Biochemist: The target is a bacterial HTH luxR-type domain-containing protein, and such domains typically bind DNA.
Target sequence: MKRKRSKRKVVREDRPKLLSRRESQVVELMGKGLSRAEISDRLGVSRKCVSVFIERARAKFHLKTALQLRHLAFRLEENRKMFLQ
The binder is an antibody Fv, with VH and VL each numbered sequentially from its first residue.
Starting design: VH: DVQLQESGPSLVKPSQTLSLTCSVTGDSITSDYWSWIRKFPGNRLEYMGYVDTSGGTYYNPSLKSRISITRDTSKNQYYLDLNSVTTEDTATYYCANIGGDYWGQGTLVTVSA VL: DIVLTQSPATLSVTPGNSVSLSCRASQSVVFAVHWYQQKSHESPRLLIKYALLRDSGIPSRFRGRGRGTRFRLSINSVETEDFGMYFCQQVYDKPYTFGGGTKLEIK

This is the structural model for those sequences.
Amino acid sequence: MKRKRSKRKVVREDRPKLLSRRESQVVELMGKGLSRAEISDRLGVSRKCVSVFIERARAKFHLKTALQLRHLAFRLEENRKMFLQ
Amino acid sequence: DVQLQESGPSLVKPSQTLSLTCSVTGDSITSDYWSWIRKFPGNRLEYMGYVDTSGGTYYNPSLKSRISITRDTSKNQYYLDLNSVTTEDTATYYCANIGGDYWGQGTLVTVSA
Amino acid sequence: DIVLTQSPATLSVTPGNSVSLSCRASQSVVFAVHWYQQKSHESPRLLIKYALLRDSGIPSRFRGRGRGTRFRLSINSVETEDFGMYFCQQVYDKPYTFGGGTKLEIK
Repeated sequence: MKRKRSKRKVVREDRPKLLSRRESQVVELMGKGLSRAEISDRLGVSRKCVSVFIERARAKFHLKTALQLRHLAFRLEENRKMFLQ
Repeated sequence: DVQLQESGPSLVKPSQTLSLTCSVTGDSITSDYWSWIRKFPGNRLEYMGYVDTSGGTYYNPSLKSRISITRDTSKNQYYLDLNSVTTEDTATYYCANIGGDYWGQGTLVTVSA
Repeated sequence: DIVLTQSPATLSVTPGNSVSLSCRASQSVVFAVHWYQQKSHESPRLLIKYALLRDSGIPSRFRGRGRGTRFRLSINSVETEDFGMYFCQQVYDKPYTFGGGTKLEIK
């Protein structure tokens, strides 16, 4: 369920697509609180590449903003931490 | 909504080519990636490959050069060809979108002399 | 190929009790694990995406957890319709391999 009228909101077209290996790595690091510069350094790729991966991951989750993606990334990271017993 | 249906022969002789069709309704096949997955006797699932939105393909290296996945956008269908089959290719074959939201009903293909 | 090992192979449970199914990957798949249910004579049904996210229409008694190489699917208060096979799939690196499955059966 999403929101907006007319051209932007078709629920069936919001099917999640798969993240690439690099996109998954970027989302993980976002969930750990790393900045784009820190992700760039950690993965050994340019900041431009990190921005492209963020944009693609955002789109694949059908999110409107990178902030929403970072929020999702935090949820995924926190869920994982519950397993550290 | 989106529905997938496999069709093709249920019996194929060794050394022949297994050919299956997946008919997709409720969505355009150019709007997603479309996979073939098979389930062997004993419940083992194998990811075979996909065709992407531009007609590009990915094939599992385990199938080497035996596999071909193609599509016909005018019929909204995509296809599996698996060459040089053996009895080890006996399985239930599924078509599915890459995210796994939609699956066909599956079709059992037996490879037997 | 990334190997997924599911355990136990079979899990017998009385309806109303809770269970947890394990999926272990041979190398890190970050969070990229999907879970499926497959009942007899049916196609796989997507339950959980990316370790955590329930697919549309999946009851809240199904919960996914995990990171890296260890993942779990929990079913709180198992219902009679829940019996069947459960598969994990990693969607991190191609080929997108599946686990061997866990059969959930009535005790």
Where does it sit?

Structural biologist: On the loop from Arg12 to Leu19 and on nearby helices, including Arg21, Ser24, Val27, Glu28, Phe61, Leu72, Arg75, Leu76 and Asn79. The surface is rich in positive charge, with greasy patches between. VH Asp27 and Asp32 pair with Arg15, VH Ile98 covers Leu18, and VL Phe31 and Tyr50 cover Leu19. Binder residues are always marked VH or VL; the others are the target's. All structures here are modelled, and the verdicts rest on predicted interfaces, not measured affinities.

Biochemist: One mutant combines VH aspartate 101 to glutamate, VL valine 30 to alanine and VL leucine 52 to phenylalanine. VH Asp101, in CDR-H3, lies against Arg15; VL Val30, in CDR-L1, against Glu28; VL Leu52, in CDR-L2, against Arg75, Leu76 and Asn79. Does predicted binding survive intact?

Structural biologist: No, it is predicted to weaken greatly. The model finds no reliable placement for the binder, so there are no new contacts to read, and the three substitutions can't be separated. The starting design remains the current lead.

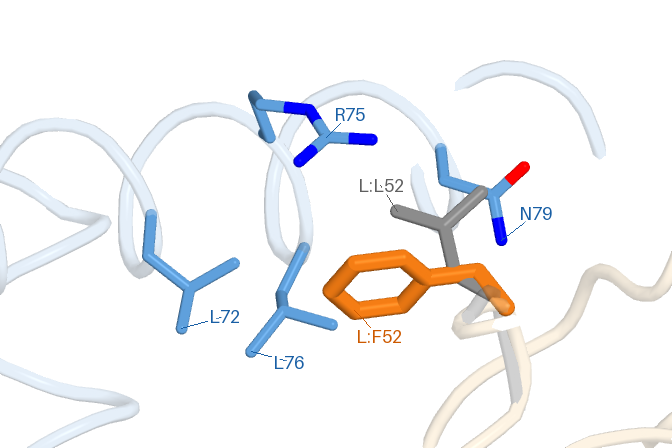
VL leucine 52 to phenylalanine, laid onto the earlier pose, near Leu72, Arg75, Leu76 and Asn79; old side chain gray, new one orange, target blue. Dashes in these pictures mark polar contacts in a single prediction; the text goes by what most predictions agree on, which may be fewer bonds.

Biochemist: Now VH aspartate 101 to tryptophan alone, at the same spot by Arg15. Is it predicted to bind less well than the current lead?

Structural biologist: Yes, far less well, and again without a dependable pose. A bulky, uncharged ring replacing a small acid beside Arg15 is a plausible cause. The lead is unchanged.

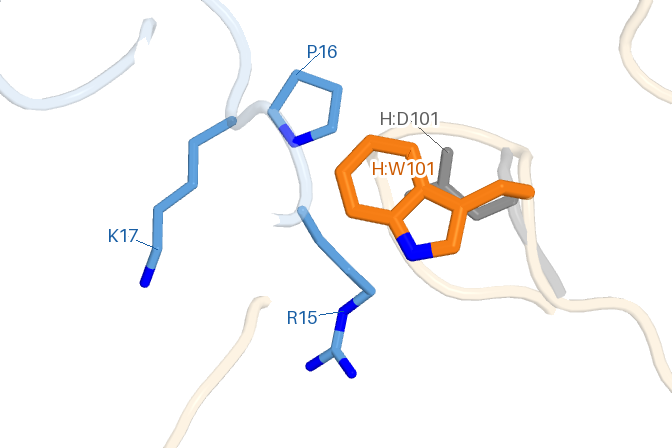
VH aspartate 101 to tryptophan, laid onto the earlier pose, with Arg15, Pro16 and Lys17.

Biochemist: VL alanine 51 to valine, in CDR-L2, where the alanine only grazes Asn79. Is predicted binding lost?

Structural biologist: No, a gain is predicted. Val51 still only grazes Asn79. The changes are elsewhere: VH Asp101 and VL Asp55 form salt bridges with Arg15, and VL Lys49 hydrogen-bonds to the backbone of Pro16. The contacts don't show how one slightly larger side chain brings this about. VL Val51 is carried forward in the new current lead.

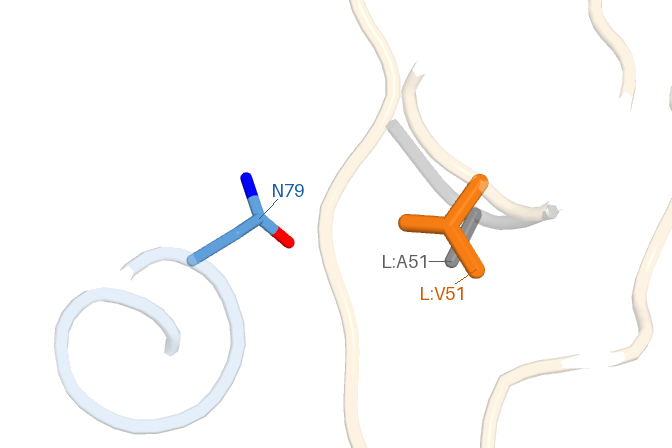
VL alanine 51 to valine, with Asn79.

Biochemist: Next, VH serine 31 to tyrosine, VH tyrosine 102 to aspartate and VL valine 91 to tyrosine. VH Ser31 has no steady contact, VH Tyr102 lies on Arg12, and VL Val91, in CDR-L3, lies on Leu18. Does this hurt or help predicted binding?

Structural biologist: It hurts, badly. Yet VH Asp102 gains salt bridges with Arg12 and Arg15, VL Tyr91 stays on Leu18, and VH Tyr31 grazes Lys17. These contacts don't explain the drop. The lead stays.

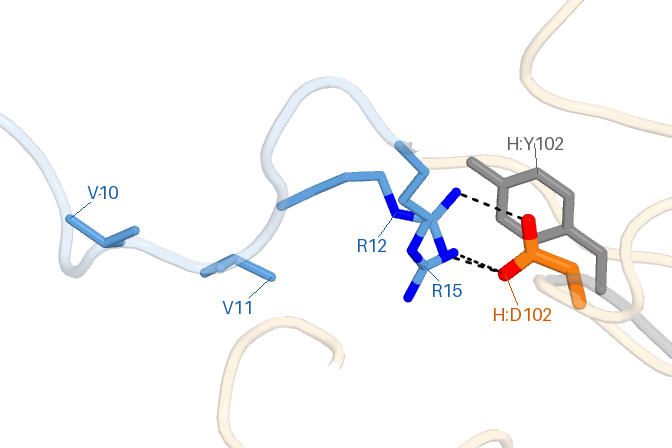
VH tyrosine 102 to aspartate, with Val10, Val11, Arg12 and Arg15.

Biochemist: VH glycine 99 to serine, VH aspartate 101 to tryptophan and VL leucine 53 to isoleucine. VH Gly99 grazes Leu18, VH Asp101 now salt-bridges Arg15, and VL Leu53 touches Pro16 and Phe61. Would they make the binder better?

Structural biologist: Probably not; it is predicted to be worse. The pose shifts. VH Ser99 hydrogen-bonds to the backbone of Pro16, VH Trp101 rests on Arg15 and Pro16, and VL Ile53 keeps only Phe61. Losing the charge pair with Arg15 may contribute, but the substitutions came together. None is kept.

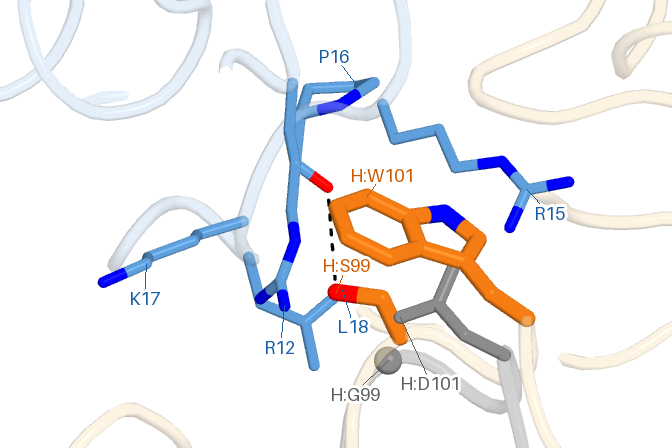
VH aspartate 101 to tryptophan and VH glycine 99 to serine, with Arg12, Arg15, Pro16, Lys17 and Leu18.

Biochemist: Four in VL: phenylalanine 31 to tyrosine, tyrosine 50 to tryptophan, leucine 52 to phenylalanine and valine 91 to methionine. VL Phe31 touches Leu19, Ser24, Val27, Glu28 and Leu76. VL Tyr50 packs against Leu19 and Phe61 and hydrogen-bonds to the backbone of Leu19. VL Leu52 and Val91 sit as before. A gain or a loss?

Structural biologist: Seemingly a large loss, by prediction. The binder takes a different pose: VL Tyr31 keeps only Leu76, VL Trp50 moves to Phe61 and Leu72, and VL Met91 grazes His62. VL Phe52 keeps its neighbors. The extra bulk at VL 50 may fit poorly, though nothing isolates it. The lead stays.

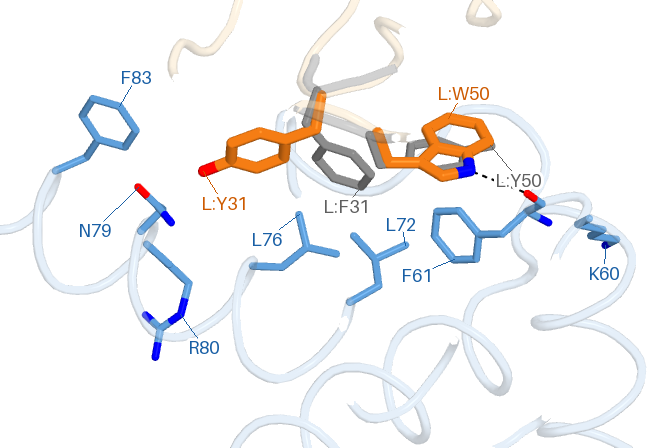
VL phenylalanine 31 to tyrosine and VL tyrosine 50 to tryptophan, the old binder laid onto the new pose, with Lys60, Phe61, Leu72, Leu76, Asn79, Arg80 and Phe83.

Biochemist: VH glycine 99 to leucine, VL tyrosine 50 to glutamate and VL tyrosine 96 to serine. VH Gly99 grazes Leu18, VL Tyr50 holds Leu19 and Phe61, and VL Tyr96 covers Leu18. Does predicted binding survive?

Structural biologist: No, it weakens greatly, and no trustworthy pose emerges. Two aromatic rings facing greasy residues are gone, a likely cost. The lead is unchanged.

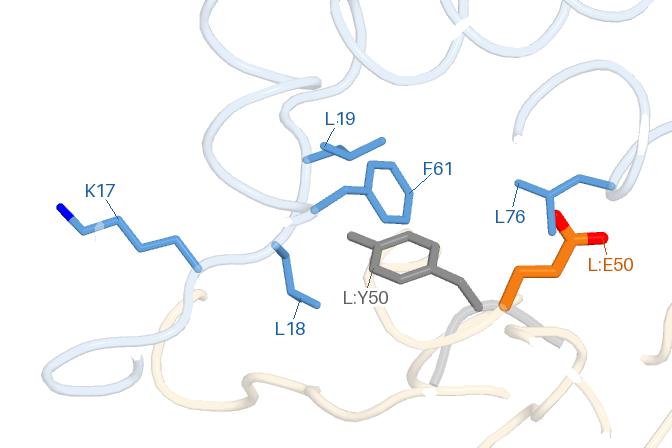
VL tyrosine 50 to glutamate, with Lys17, Leu18, Leu19, Phe61 and Leu76.

Biochemist: VH asparagine 97 to leucine, VH isoleucine 98 to valine, VL lysine 49 to methionine and VL aspartate 93 to arginine. VH Asn97 has no steady contact, VH Ile98 covers Leu18, VL Lys49 holds Pro16, and VL Asp93 salt-bridges Arg21. Is this mutant predicted to bind less well?

Structural biologist: No, about as well. VH Val98 still covers Leu18 and VL Met49 still touches Pro16. VL Arg93 now faces Arg21 with like charge, and VH Asp101 loses its salt bridge with Arg15. However, VH Asp27 and Asp32 gain salt bridges with Arg15 and Lys17, which may offset those losses. Without a gain, nothing is carried forward.

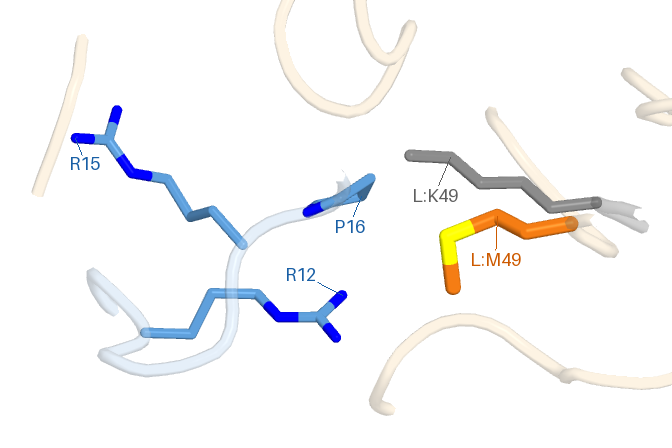
VL lysine 49 to methionine, with Arg12, Arg15 and Pro16.

Biochemist: VH serine 28 to aspartate, VH aspartate 32 to asparagine, VL phenylalanine 31 to isoleucine and VL leucine 53 to valine. In the current lead, neither VH residue has a steady contact; VL Phe31 touches its five neighbors, and VL Leu53 touches Pro16 and Phe61. Is predicted binding lost?

Structural biologist: It declines, yes. VL Ile31 keeps only Val27 and Leu76, VL Val53 turns to Leu72, and the two VH positions still touch nothing steadily. The salt bridge from VH Asp101 to Arg15 also goes. A smaller, non-aromatic side chain at VL 31 probably covers less surface, but its share is unknown. The lead stays.

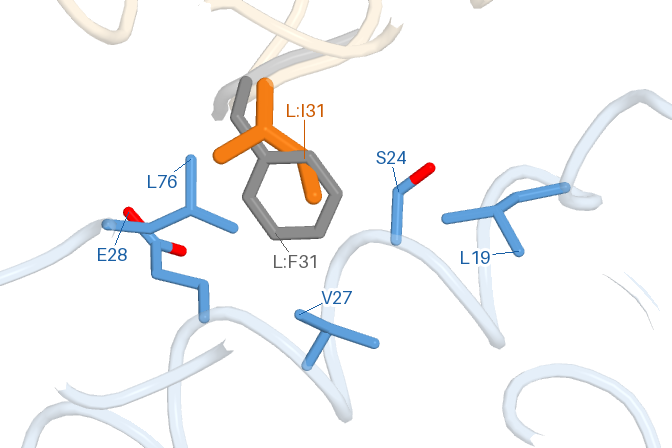
VL phenylalanine 31 to isoleucine, with Leu19, Ser24, Val27, Glu28 and Leu76.

Biochemist: VH glycine 99 to isoleucine, VL aspartate 93 to proline and VL tyrosine 96 to phenylalanine. The old residues graze Leu18, salt-bridge Arg21 and cover Leu18, respectively. Hurt or help?

Structural biologist: Hurt, and badly, by prediction. The pose shifts. VH Ile99 and VL Phe96 both lie on Leu18, but VL Pro93 has no steady contact, and VH Asp101 loses Arg15. Losing the bridge to Arg21 can't be the whole story, since the mutant with VL Arg93 lost it too and held level. The lead is unchanged.

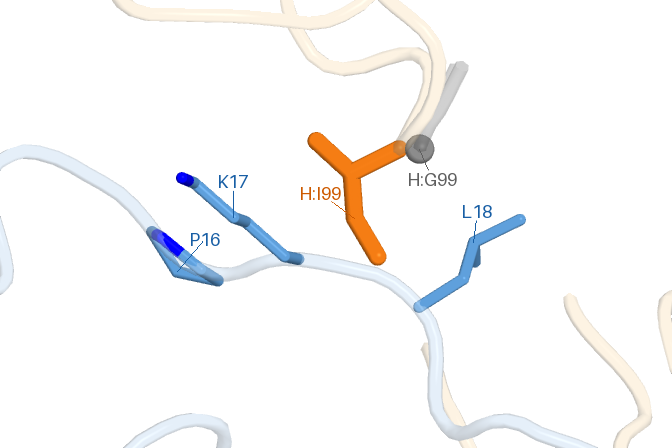
VH glycine 99 to isoleucine, with Pro16, Lys17 and Leu18.

Biochemist: VL leucine 52 to phenylalanine, this time alone. The leucine touches Arg75, Leu76 and Asn79. Would it make the binder better?

Structural biologist: Probably not; it is predicted to be worse. VL Phe52 keeps all three neighbors and adds Leu72, while VL Asp93 loses its salt bridge with Arg21. The contacts at VL 52 itself don't explain the decline. The leucine stays.

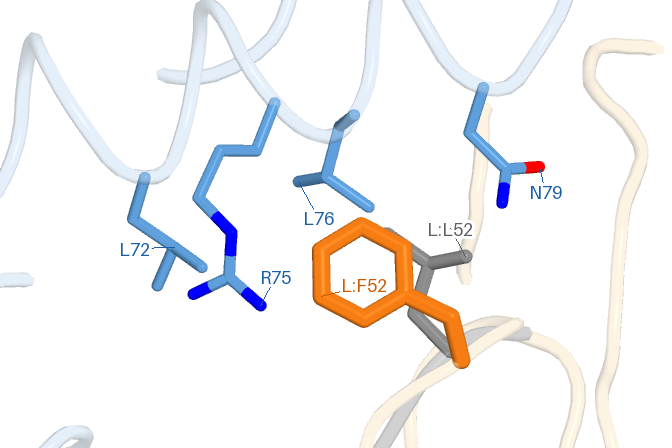
VL leucine 52 to phenylalanine, with Leu72, Arg75, Leu76 and Asn79.

Biochemist: VL alanine 32 to histidine alone, in CDR-L1, where the alanine touches nothing steadily. Gain or loss?

Structural biologist: Seemingly a loss, by prediction. VL His32 hydrogen-bonds to Ser24, but the pose shifts, VH Asp101 loses Arg15 and VL Val30 loses Glu28. One new polar contact may not repay that. The alanine stays.

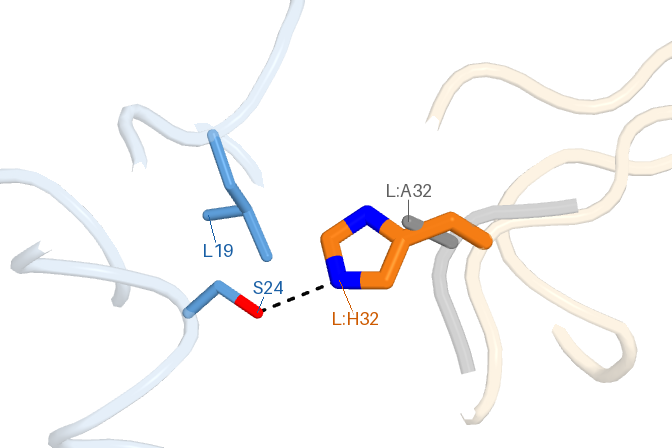
VL alanine 32 to histidine, with Leu19 and Ser24.

Biochemist: VH aspartate 27 to tyrosine, VH isoleucine 98 to tyrosine, VL phenylalanine 31 to tryptophan and VL tyrosine 92 to tryptophan. VH Asp27 salt-bridges Arg12, VH Ile98 covers Leu18, VL Phe31 has its five neighbors, and VL Tyr92 touches Arg21, Ser24 and Gln25. Does predicted binding survive?

Structural biologist: No, it weakens greatly. VL Trp31 keeps all five neighbors and VH Tyr98 keeps Leu18, but VL Trp92 keeps only Ser24 and VH Tyr27 merely grazes Asp14 and Arg15. Losing an acid that faces the basic loop is a plausible part of the cost. The lead stays.

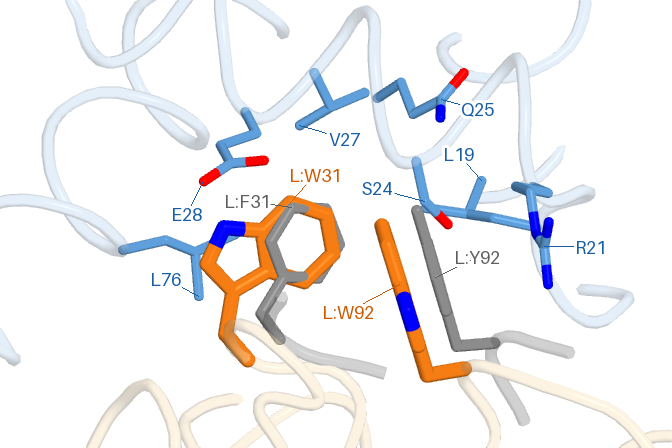
VL phenylalanine 31 to tryptophan and VL tyrosine 92 to tryptophan, with Leu19, Arg21, Ser24, Gln25, Val27, Glu28 and Leu76.

Biochemist: VH glycine 99 to glutamine, VL valine 30 to serine and VL leucine 52 to phenylalanine. The old residues graze Leu18, lie on Glu28, and touch Arg75, Leu76 and Asn79. Is it predicted to bind less well?

Structural biologist: No, better. VH Gln99 packs against Lys17 and hydrogen-bonds to its backbone, VL Ser30 hydrogen-bonds to Glu28, and VL Phe52 keeps Arg75 and Leu76. This comes despite VH Asp101 losing Arg15. The new polar contacts may help, but the credit belongs to the set. All three join VL Val51 in the new current lead.

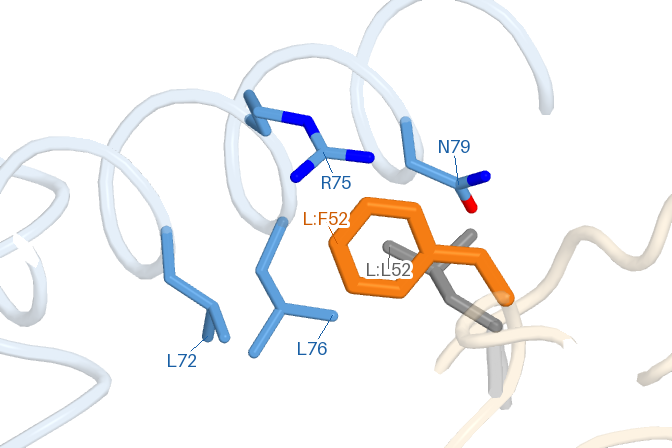
VL leucine 52 to phenylalanine, with Leu72, Arg75, Leu76 and Asn79.

Biochemist: VH aspartate 52 to serine, VH serine 54 to leucine, VH aspartate 101 to glutamate and VL alanine 32 to histidine. None of the old residues has a steady contact now. Is predicted binding lost?

Structural biologist: No, it's gained. VH Ser52, in CDR-H2, hydrogen-bonds to Asp14; VH Leu54 packs against Arg12 and Asp14; VL His32 hydrogen-bonds to Ser24. VH Tyr33 now hydrogen-bonds to Asp14 too, while VH Glu101 touches nothing steadily. Removing an acid from near Asp14 probably eases repulsion, though four substitutions share the result. All four are carried forward.

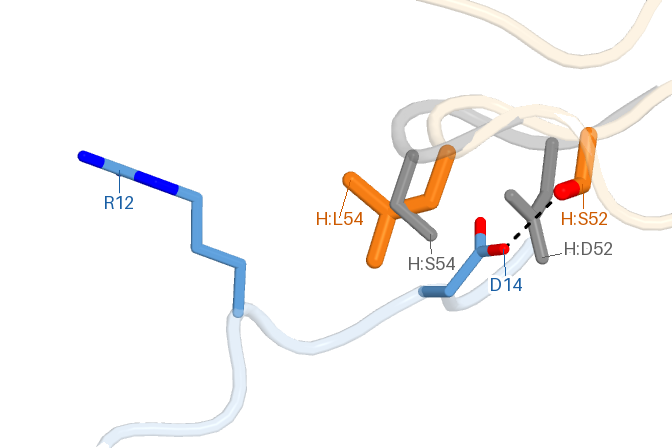
VH serine 54 to leucine and VH aspartate 52 to serine, with Arg12 and Asp14.

Biochemist: VH serine 52 to aspartate, VH glutamine 99 to glycine and VL histidine 32 to alanine. The old residues hydrogen-bond to Asp14, to the backbone of Lys17 and to Ser24. Hurt or help?

Structural biologist: Hurt, by prediction. VH Asp52 and VL Ala32 have no steady contact, and VH Gly99 only grazes Leu18. VH Tyr33 also loses its hydrogen bond to the backbone of Asp14. Putting an acid back near Asp14 would fit the decline, but so would the other losses. The lead stays.

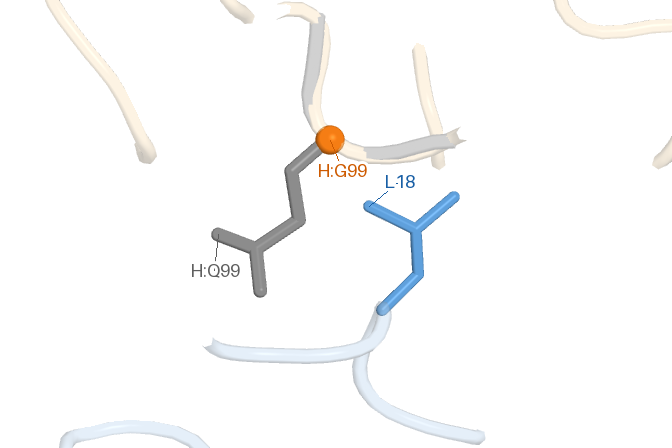
VH glutamine 99 to glycine, the old binder laid onto the new pose, with Leu18.

Biochemist: VH tyrosine 33 to leucine, VH serine 52 to tyrosine and VL tyrosine 92 to arginine. VH Tyr33 hydrogen-bonds to Asp14 and packs against Asp14, Arg15 and Pro16; VH Ser52 hydrogen-bonds to Asp14; VL Tyr92 lies on Arg21. Would this make the binder better?

Structural biologist: Probably not; it is predicted to be worse. VH Leu33 keeps only Pro16, VH Tyr52 has no steady contact, and VL Arg92 sits by Arg21 with like charge. Leucine's side chain can't hydrogen-bond to Asp14, a likely part of the loss. The lead is unchanged.

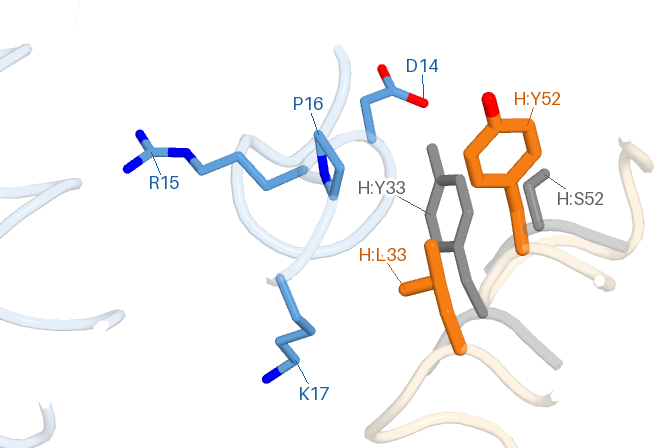
VH tyrosine 33 to leucine and VH serine 52 to tyrosine, with Asp14, Arg15, Pro16 and Lys17.

Biochemist: Which design is best overall?

Structural biologist: The current lead, predicted to be far better than the start. It carries VH Ser52, Leu54, Gln99 and Glu101, and VL Ser30, His32, Val51 and Phe52.
Final design: VH: DVQLQESGPSLVKPSQTLSLTCSVTGDSITSDYWSWIRKFPGNRLEYMGYVSTLGGTYYNPSLKSRISITRDTSKNQYYLDLNSVTTEDTATYYCANIQGEYWGQGTLVTVSA VL: DIVLTQSPATLSVTPGNSVSLSCRASQSVSFHVHWYQQKSHESPRLLIKYVFLRDSGIPSRFRGRGRGTRFRLSINSVETEDFGMYFCQQVYDKPYTFGGGTKLEIK

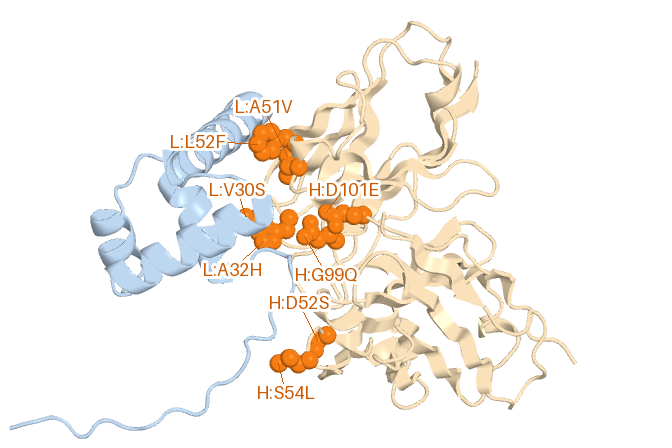
The whole final complex, target pale blue and binder pale orange, with side chains that differ from the start as orange spheres.

Biochemist: So what does this target want from a binder?

Structural biologist: Around Asp14, the predictions favor VH Tyr33 and a small, uncharged polar residue at VH 52, with VH Leu54 alongside; aspartate and tyrosine at VH 52 both came in weaker mutants. At VH 99, glutamine suits Lys17, while glycine, serine, leucine and isoleucine fared worse in mixed company. Leu18 wants greasy cover from VH 98, where valine held level with isoleucine, and from VL Val91 and Tyr96.

In VL, keep Phe31 and Tyr50 against the greasy patches: every replacement tried came in a weaker mutant, though never alone. VL Tyr92 follows the same pattern beside Arg21. An acid at VL 93 can pair with Arg21, but the level result with arginine leaves its importance in doubt.

Avoid tryptophan at VH 101, which looked far worse even alone. An acid is favored there, yet its salt bridge with Arg15 isn't essential, since the best design lacks it. And judge substitutions in context: VL Phe52 and VL His32 each looked worse alone but belong to the best predicted design. Whether any of these designs really binds remains unknown.